The binder, a 66-residue minibinder, covers a broad surface of loops and helices on the kinase domain of human dual specificity protein kinase CLK2, where aromatic side chains lie among charged ones.

Target sequence: YEIVSTLGEGTFGRVVQCVDHRRGGARVALKIIKNVEKYKEAARLEINVLEKINEKDPDNKNLCVQMFDWFDYHGHMCISFELLGLSTFDFLKDNNYLPYPIHQVRHMAFQLCQAVKFLHDNKLTHTDLKPENILFVNSDYELTYNLEKKRDERSVKSTAVRVVDFGSATFDHEHHSTIVSTRHYRAPEVILELGWSQPCDVWSIGCIIFEYYVGFTLFQTHDNREHLAMMERILGPIPSRMIRKTRKQKYFYRGRLDWDENTSAGRYVRENCKPLRRYLTSEAEEHHQLFDLIESMLEYEPAKRLTLGEALQHPFF

Starting binder sequence: MKPDKDSIEVVYKFIDEDGQERFIQLELEDDEDSFGLIYELTEIFNKFAKKNGLELKIYQRIYEYE

Predicted structure:
């Protein structure tokens, strides 16, 4: 490999763009892991998942990022991948949080459901789905000037995406960590420690699709009790069945969420969250269909939550 | 790209009647003092926006270390 540029850096190490001379000079992304045992162990877990994905998807048809190779170079684990563009989060942020148009949301959501359904069909749960982990294949864009807002607006030319970051992915037979997912995308069964599996990914997808549609995070919170309060304001009461089953009784009092609306946090939730349907920006049928899909993905009870097989058959698509 | 420690990014976007956007961005640590500050600033900025006929949109993102 010959290094062309740096694409990013993090606590794990860095990602670089390379020329792969063995593949006729093709451009690849090379993830270079720090020579620290903690990060090397995480890389081995990701490689194990990526090898299973490659085995079950040899033609690379199921929209998960393709790993080409892995090797150790002077104590650094290295993983080569197909070269991709910006994440859907970075593009959104670079576009001043301008929401994606509904036709782009539709195509991106459909692909996300396809990719994650493939994982679910193969007894995997991703556990860390978020816009940062969904990358455009090519993030080239058209620029238009909005005269009313006196700003440039970007529209991505292609909405082809790939799911990345399998470092937390879990097989059904493996140990399931008590807490998974990034805070904003964390399902209620995870917060309440009721046991989780594939449905927790569907909750995360619901949050992601909402974020694409409005341009901001649905659950803008830093705390579990506040998160549950936001859920109740946006989605309605937490089911009594879940409240009775959870060991996390500290959040509840007499079978109800123990939440004081008259605190600073209480006012924040009341003033900055509203029932889900009040986020509609159009009364057109396709917008209502989208919100019906999102509501089904944000079903509290995992056993009642929409499956991705059902989602792909939803009228929105 | 994650930060080296748990942190909170808060962006306040004000939109005037002409559609012009202005941003205030804060980067805070994930602690109780930061939560209190966010609640206070949000109340202040909501009142400011209402008084001046501005639309306010708030973007909060937690960056977890690891």
């Amino acid at each position: 490999y010959e290094i062309v540029s740096t694409l990013g850096e993090g606590t794990f190490g860095r990602v670089v763009q390379c020329v792969d001379h063995r593949r006729g000079g093709a451009r690849v992304a090379l993830k270079i892991i720090k020579n620290v045992e903690k990060y090397k162990e995480a890389a081995r877990l990701e490689i194990n998942v990526l090898e299973k994905i490659n085995e079950k998807d040899p033609d690379n048809k199921n929209l998960c990022v393709q790993m080409f190779d892995w090797f150790d170079y002077h104590g650094h684990m290295c993983i080569s991948f197909e070269l991709l563009g910006l994440s859907t989060f970075d593009f959104l942020k670079d576009n001043n949080y301008l929401p994606y148009p509904i036709h782009q949301v539709r195509h991106m959501a459909f692909q996300l459901c396809q990719a994650v359904k493939f994982l679910h069909d193969n007894k995997l749960t991703h556990t860390d789905l978020k816009p940062e982990n969904i990358l455009f294949v090519n993030s080239d864009y058209e620029l238009t000037y909005n005269l009313e807002k006196k700003r440039d607006e970007r529209s991505v030319k292609s909405t082809a995406v790939r799911v990345v970051d399998f470092g937390s992915a879990t097989f059904d037979h493996e140990h399931h960590s008590t807490i998974v997912s990034t805070r904003h995308y964390r399902a209620p069964e995870v917060i309440l420690e009721l046991g989780w599996s594939q449905p927790c990914d569907v909750w995360s997808i619901g949050c992601i699709i909402f974020e694409y549609y409005v341009g901001f995070t649905l659950f803008q919170t830093h705390d579990n009790r506040e998160h549950l309060a936001m859920m109740e304001r946006i989605l309605g009461p937490i089911p009594s069945r879940m409240i009775r089953k959870t060991r996390k009784q500290k959040y509840f009092y007499r079978g109800r969420l123990d939440w004081d609306e008259n605190t600073s946090a209480g006012r924040y939730v009341r003033e900055n969250c509203k029932p889900l349907r009040r986020y509609l920006t159009s009364e057109a049928e396709e917008h209502h269909q989208l919100f019906d899909l999102i509501e089904s993905m944000l079903e509290y009870e995992p056993a009642k939550r929409l499956t991705l097989g059902e989602a792909l058959q939803h009228p929105f698509f | 790209m994650k930060p080296d420690k748990d942190s909170i990014e808060v962006v306040y976007k004000f939109i005037d009647e002409d559609g012009q956007e202005r941003f205030i961005q804060l980067e805070l640590e994930d602690d109780e003092d930061s939560f209190g500050l966010i609640y206070e600033l949000t109340e202040i900025f909501n009142k400011f926006a209402k008084k001046n006929g501005l639309e306010l949109k708030i973007y909060q993102r937690i960056y977890e270390y690891e």

All structures and binding outcomes here are predictions, with no experimental measurements behind them. Each mutant makes two replacements in the best design so far, initially the starting binder, and they carry forward only where stated.

## Mutant 1

Lysine 13 to serine comes with tyrosine 63 to isoleucine. The lysine hydrogen-bonds to the target's Asn96 backbone; the tyrosine grazes target Phe89 and Lys93. Does predicted binding get worse or better?

Worse, most likely. The binder cannot be placed reliably, so contacts cannot explain the loss.

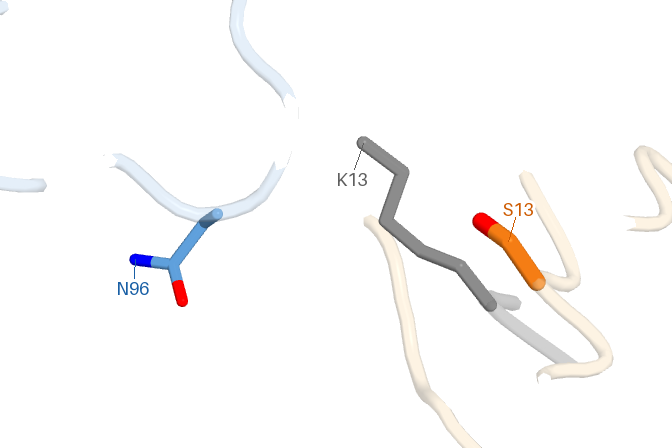
Lysine 13 to serine near target Asn96, with the old side chain gray, the new one orange and target residues blue. Each close-up shows one of several predicted models, with close polar atoms joined by dashes; the description keeps to bonds found in a majority of the models.

## Mutant 2

Glutamate 43 to aspartate accompanies arginine 61 to aspartate. The glutamate forms a salt bridge with target Arg267; the arginine bridges to target Glu132 and Glu211 and contacts Phe89 and Tyr185. Is this change neutral for binding?

No, it is predicted to be detrimental. No dependable structure emerges, but the target's two glutamates may repel an aspartate at binder position 61.

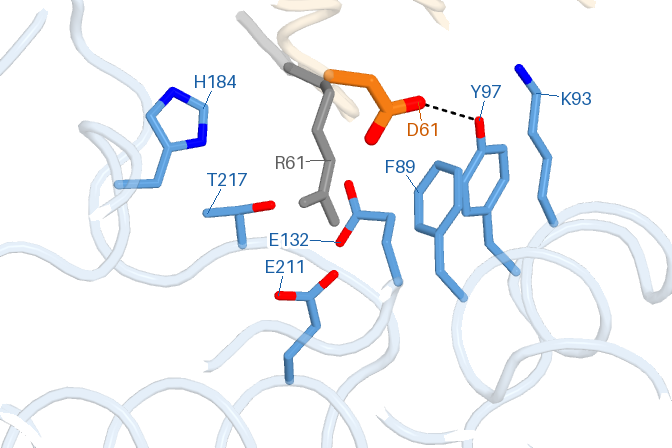
Arginine 61 to aspartate, with target Phe89, Glu132 and Glu211.

## Mutant 3

Glutamine 20 to arginine joins tyrosine 59 to phenylalanine. The glutamine contacts target Lys149 and Lys150; the tyrosine rests against target Tyr97, Gly215 and Phe216. True or false: this mutant binds less tightly than the best design so far?

False; predicted binding is roughly equal. Phenylalanine keeps the same packing and arginine finds no lasting partner, suggesting that the hydroxyl and the glutamine's contacts are dispensable.

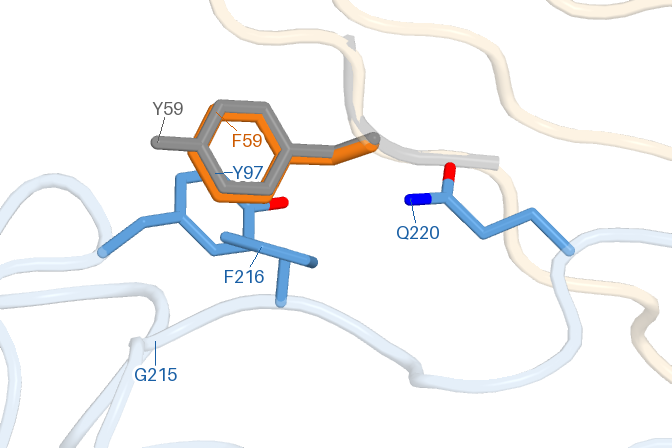
Tyrosine 59 to phenylalanine, with target Tyr97, Gly215 and Phe216.

## Mutant 4

Phenylalanine 23 to methionine comes with tyrosine 39 to glutamine. The phenylalanine lies against target Asn96; the tyrosine hydrogen-bonds to target Glu226 and covers Ser264, Ala265 and Tyr268. Is binding expected to worsen or improve?

Most likely it worsens. The binding arrangement becomes uncertain, perhaps because flexible chains replace flat packing surfaces.

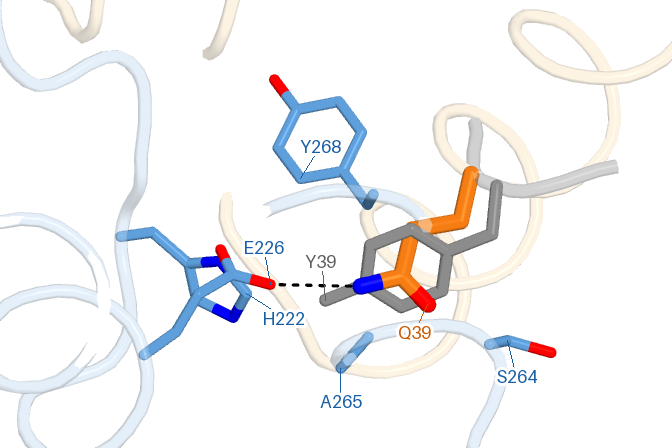
Tyrosine 39 to glutamine, with target Glu226 and Tyr268.

## Mutant 5

Lysine 2 to aspartate and glutamate 66 to lysine reverse charges at the binder's ends. The original lysine has no stable partner; the glutamate brushes target Lys38. Is the pair neutral for binding?

Yes, it is predicted to be neutral. The new lysine only skims target Thr11, Lys38 and Tyr39, so these charges probably matter little.

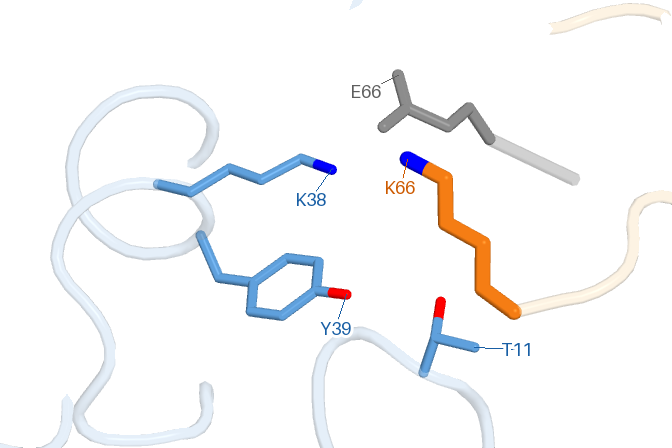
Glutamate 66 to lysine near target Thr11, Lys38 and Tyr39, with the old binder laid onto the new pose.

## Mutant 6

Asparagine 46 to glutamine accompanies glutamine 60 to glutamate. The asparagine grazes target Glu271 and Asn272; binder Gln60 pairs through its backbone with target Gln220 and hydrogen-bonds to the target's Thr221 backbone. True or false: binding weakens?

False; it is predicted to tighten, and both replacements carry forward. The glutamate keeps the backbone pairing and hydrogen-bonds to target His222 and Tyr268, plausibly because carboxylates are good acceptors. The new glutamine remains peripheral, while binder Asp30 gains a salt bridge to target Arg183, which may also help.

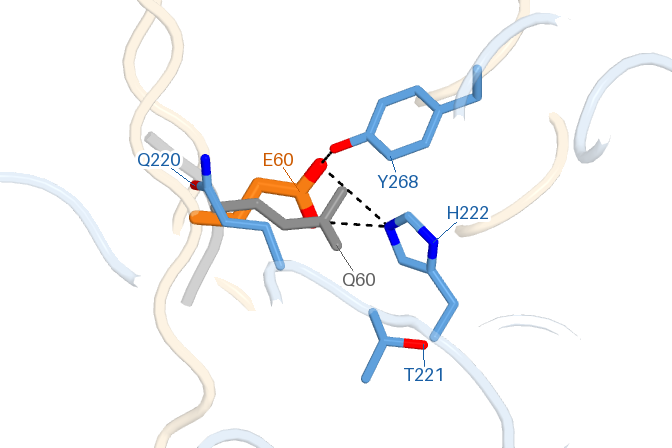
Glutamine 60 to glutamate, with target Gln220, His222 and Tyr268.

## Mutant 7

Tyrosine 39 to tryptophan joins isoleucine 58 to tyrosine. Binder Tyr39 now hydrogen-bonds to target His222 and Glu226; the isoleucine's backbone bonds to target Gln220. Does predicted binding get worse or better?

Far worse, most likely. No trustworthy complex results; either larger side chain might crowd the interface.

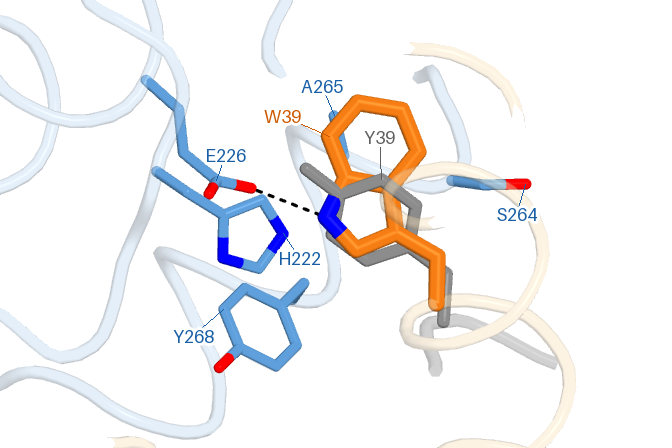
Tyrosine 39 to tryptophan, with target His222, Glu226 and Tyr268.

## Mutant 8

Glutamate 21 to methionine comes with tyrosine 59 to histidine. The glutamate forms a salt bridge with target Arg151; the tyrosine sits against target Tyr97, Gly215 and Phe216. Is this neutral for binding?

No, it is predicted to be beneficial, and both replacements are kept. Methionine trades the bridge for packing against target Asn96. Histidine retains the aromatic contacts and hydrogen-bonds to the target's Gly215 backbone, so a compact polar ring may suit this spot.

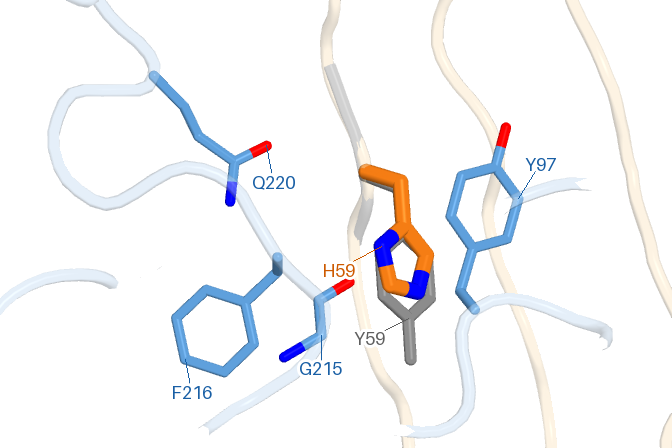
Tyrosine 59 to histidine, with target Tyr97, Gly215 and Phe216.

## Mutant 9

Glutamate 60 to leucine accompanies glutamate 64 to arginine. The first glutamate bonds to target Gln220, His222 and Tyr268; the second leans on target Thr182. True or false: this mutant binds less tightly?

False; computed binding is about equal. Leucine keeps the backbone bond and packing with target Gln220, while arginine approaches the like-charged target Arg186. The lost hydrogen bonds may be nonessential, or offset by binder Asp30's new bond to target His222.

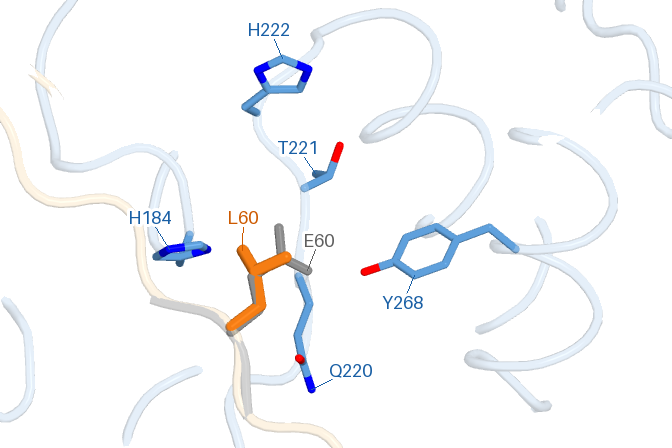
Glutamate 60 to leucine, with target Gln220, His222 and Tyr268.

## Mutant 10

Histidine 59 to arginine joins glutamate 66 to serine. The histidine contacts target Tyr97, Gly215 and Phe216; the glutamate brushes target Thr11 and Tyr39. Is binding expected to worsen or improve?

Most likely it worsens greatly. Arginine gains a salt bridge to target Glu211 but leaves target Gly215 and Phe216; serine stays marginal. A ring's fit probably matters more here than an extra charge pair.

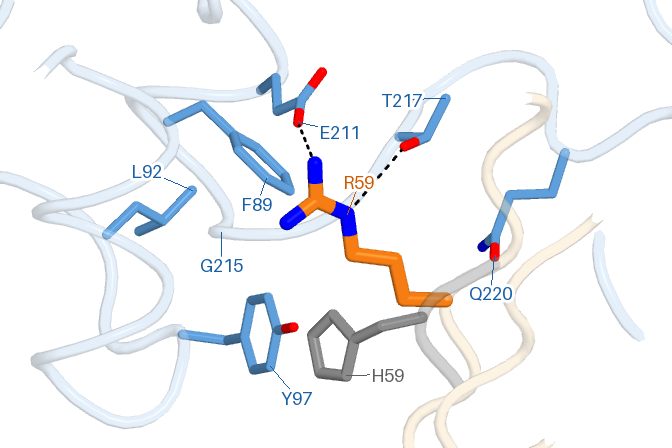
Histidine 59 to arginine, with target Tyr97, Glu211 and Gly215.

## Mutant 11

Methionine 21 to leucine comes with threonine 42 to asparagine. The old residues rest on target Asn96 and Tyr268, respectively. Is the change neutral for binding?

No, it is predicted to be highly detrimental. Leucine preserves its contact, but asparagine hardly reaches the target's tyrosine, and binder Ile38 and Tyr39 lose interactions with target His222. Threonine's methyl group may help seat the helix against that aromatic surface.

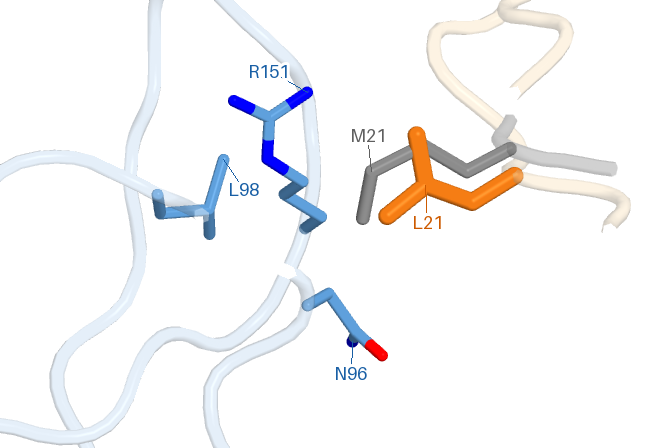
Methionine 21 to leucine, with target Asn96, Leu98 and Arg151.

## Mutant 12

Arginine 61 to alanine accompanies glutamate 66 to aspartate. The arginine bridges to target Glu132 and Glu211 and contacts Phe89, Tyr185 and Thr217; the glutamate grazes target Thr11 and Tyr39. True or false: binding weakens?

False; modelled binding is roughly unchanged. Alanine retains only the packing against target Phe89, and aspartate remains peripheral. The arginine's salt bridges may do little more than repay the cost of shedding water.

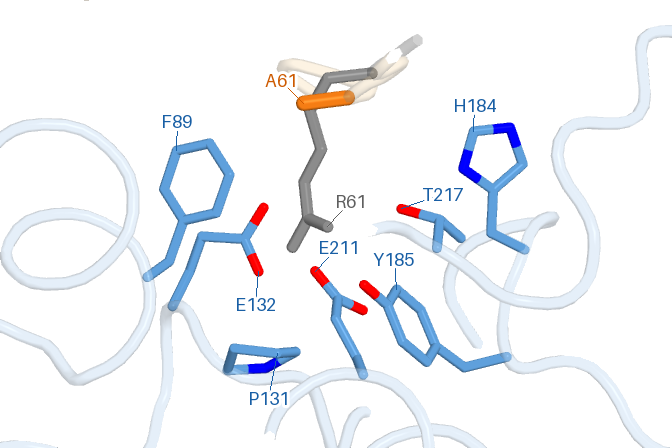
Arginine 61 to alanine, with target Phe89, Glu132 and Glu211.

## Mutant 13

Glutamate 9 to histidine joins phenylalanine 23 to leucine. The glutamate forms a salt bridge with target Lys93; the phenylalanine covers target Asn96. Does predicted binding get worse or better?

Much worse, most likely. Neither new residue holds a contact, presumably because histidine lacks the negative charge and leucine the ring's reach.

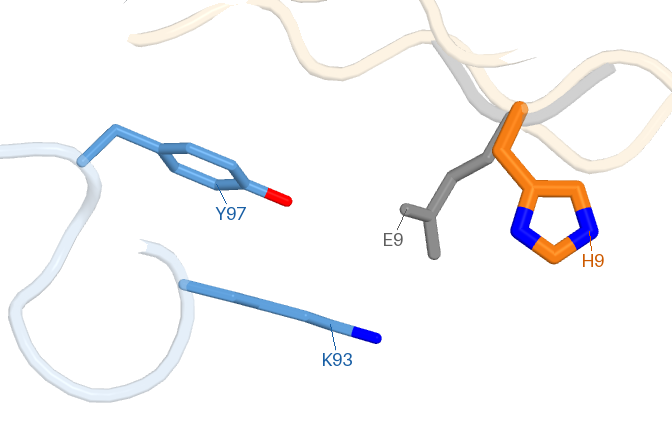
Glutamate 9 to histidine, with target Lys93 and Tyr97.

## Mutant 14

Isoleucine 15 to tyrosine comes with glutamate 60 to arginine. The isoleucine has no consistent target partner; the glutamate bonds to target Gln220, His222 and Tyr268. Is this neutral for binding?

No, it is predicted to be severely detrimental. The binder's placement is unresolved, leaving the cause open, though arginine may be too long for a site that accepts glutamine, glutamate and leucine.

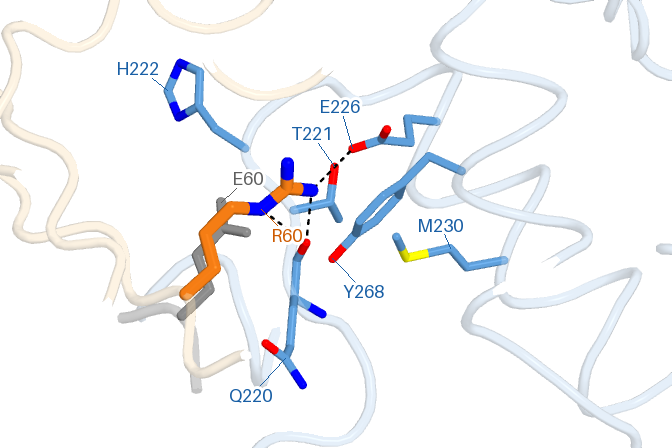
Glutamate 60 to arginine, with target Gln220, His222 and Tyr268.

## Mutant 15

Phenylalanine 23 to glutamine accompanies glutamate 43 to serine. The phenylalanine lies on target Asn96; the glutamate pairs with target Arg267. True or false: this mutant binds less tightly than the best design so far?

True, it is predicted to bind far less tightly. Glutamine loses the packing, serine cannot keep the salt bridge, and binder His59 loses its hydrogen bond. Any of these losses could contribute.

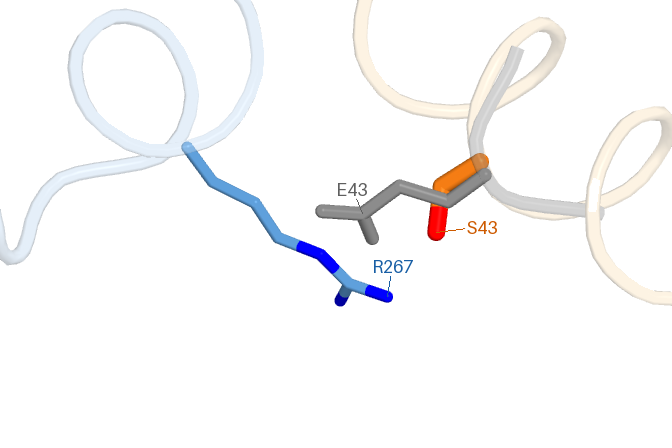
Glutamate 43 to serine, with target Arg267.

## Mutant 16

Lysine 13 to glutamine joins phenylalanine 35 to histidine. The lysine bonds to the target's Asn96 backbone; the phenylalanine rests against target His222. Is binding expected to worsen or improve?

Most likely it improves, and both replacements stay. Both contacts persist, and binder Phe23 takes over from binder Val11 against target Tyr97. These small shifts do not clearly explain the gain.

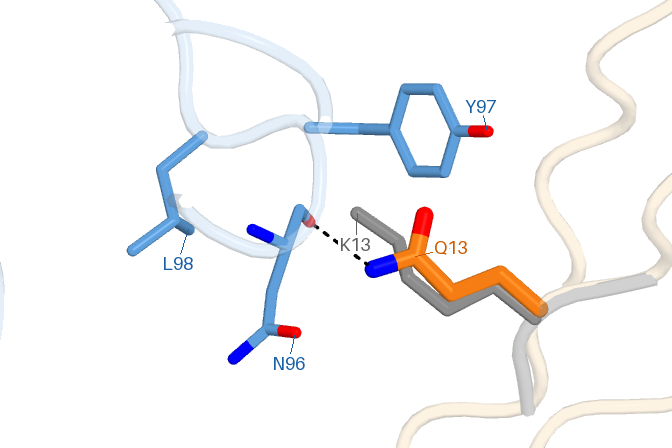
Lysine 13 to glutamine, with target Asn96, Tyr97 and Leu98.

## What the predictions favor

The best design overall is mutant 16, predicted to bind far better than the start. It carries lysine 13 to glutamine, glutamate 21 to methionine, phenylalanine 35 to histidine, asparagine 46 to glutamine, tyrosine 59 to histidine and glutamine 60 to glutamate.

Final binder sequence: MKPDKDSIEVVYQFIDEDGQMRFIQLELEDDEDSHGLIYELTEIFQKFAKKNGLELKIHERIYEYE

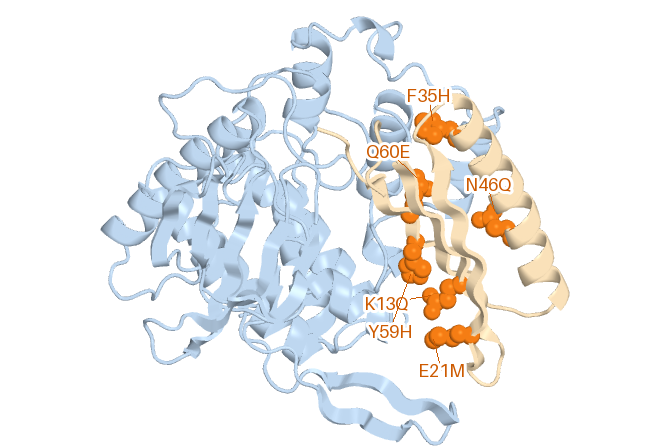
The final complex, with the target pale blue, the binder pale orange and side chains that differ from the start as orange spheres.

Because replacements come in pairs, individual preferences are inferences. Along the binder's third strand, the predictions favor backbone bonds to target Gln220, a ring at position 59, preferably histidine, and a medium-sized residue such as glutamate or leucine at 60. Mutants with arginine at either position fare badly. Position 61 tolerates alanine but apparently not aspartate.

On the binder's helix, they favor Tyr39 and Thr42 against target Tyr268, Glu43 opposite target Arg267, and a ring such as His35 beside target His222. Glutamine or tryptophan at 39, asparagine at 42 and shorter side chains at 43 look best avoided.

Facing target Lys93, Asn96 and Tyr97, the favored binder residues are an acidic Glu9, a long hydrogen-bond donor such as Gln13, a flexible, nonpolar Met21 and an aromatic Phe23. Every mutant lacking that phenylalanine is predicted to bind more weakly.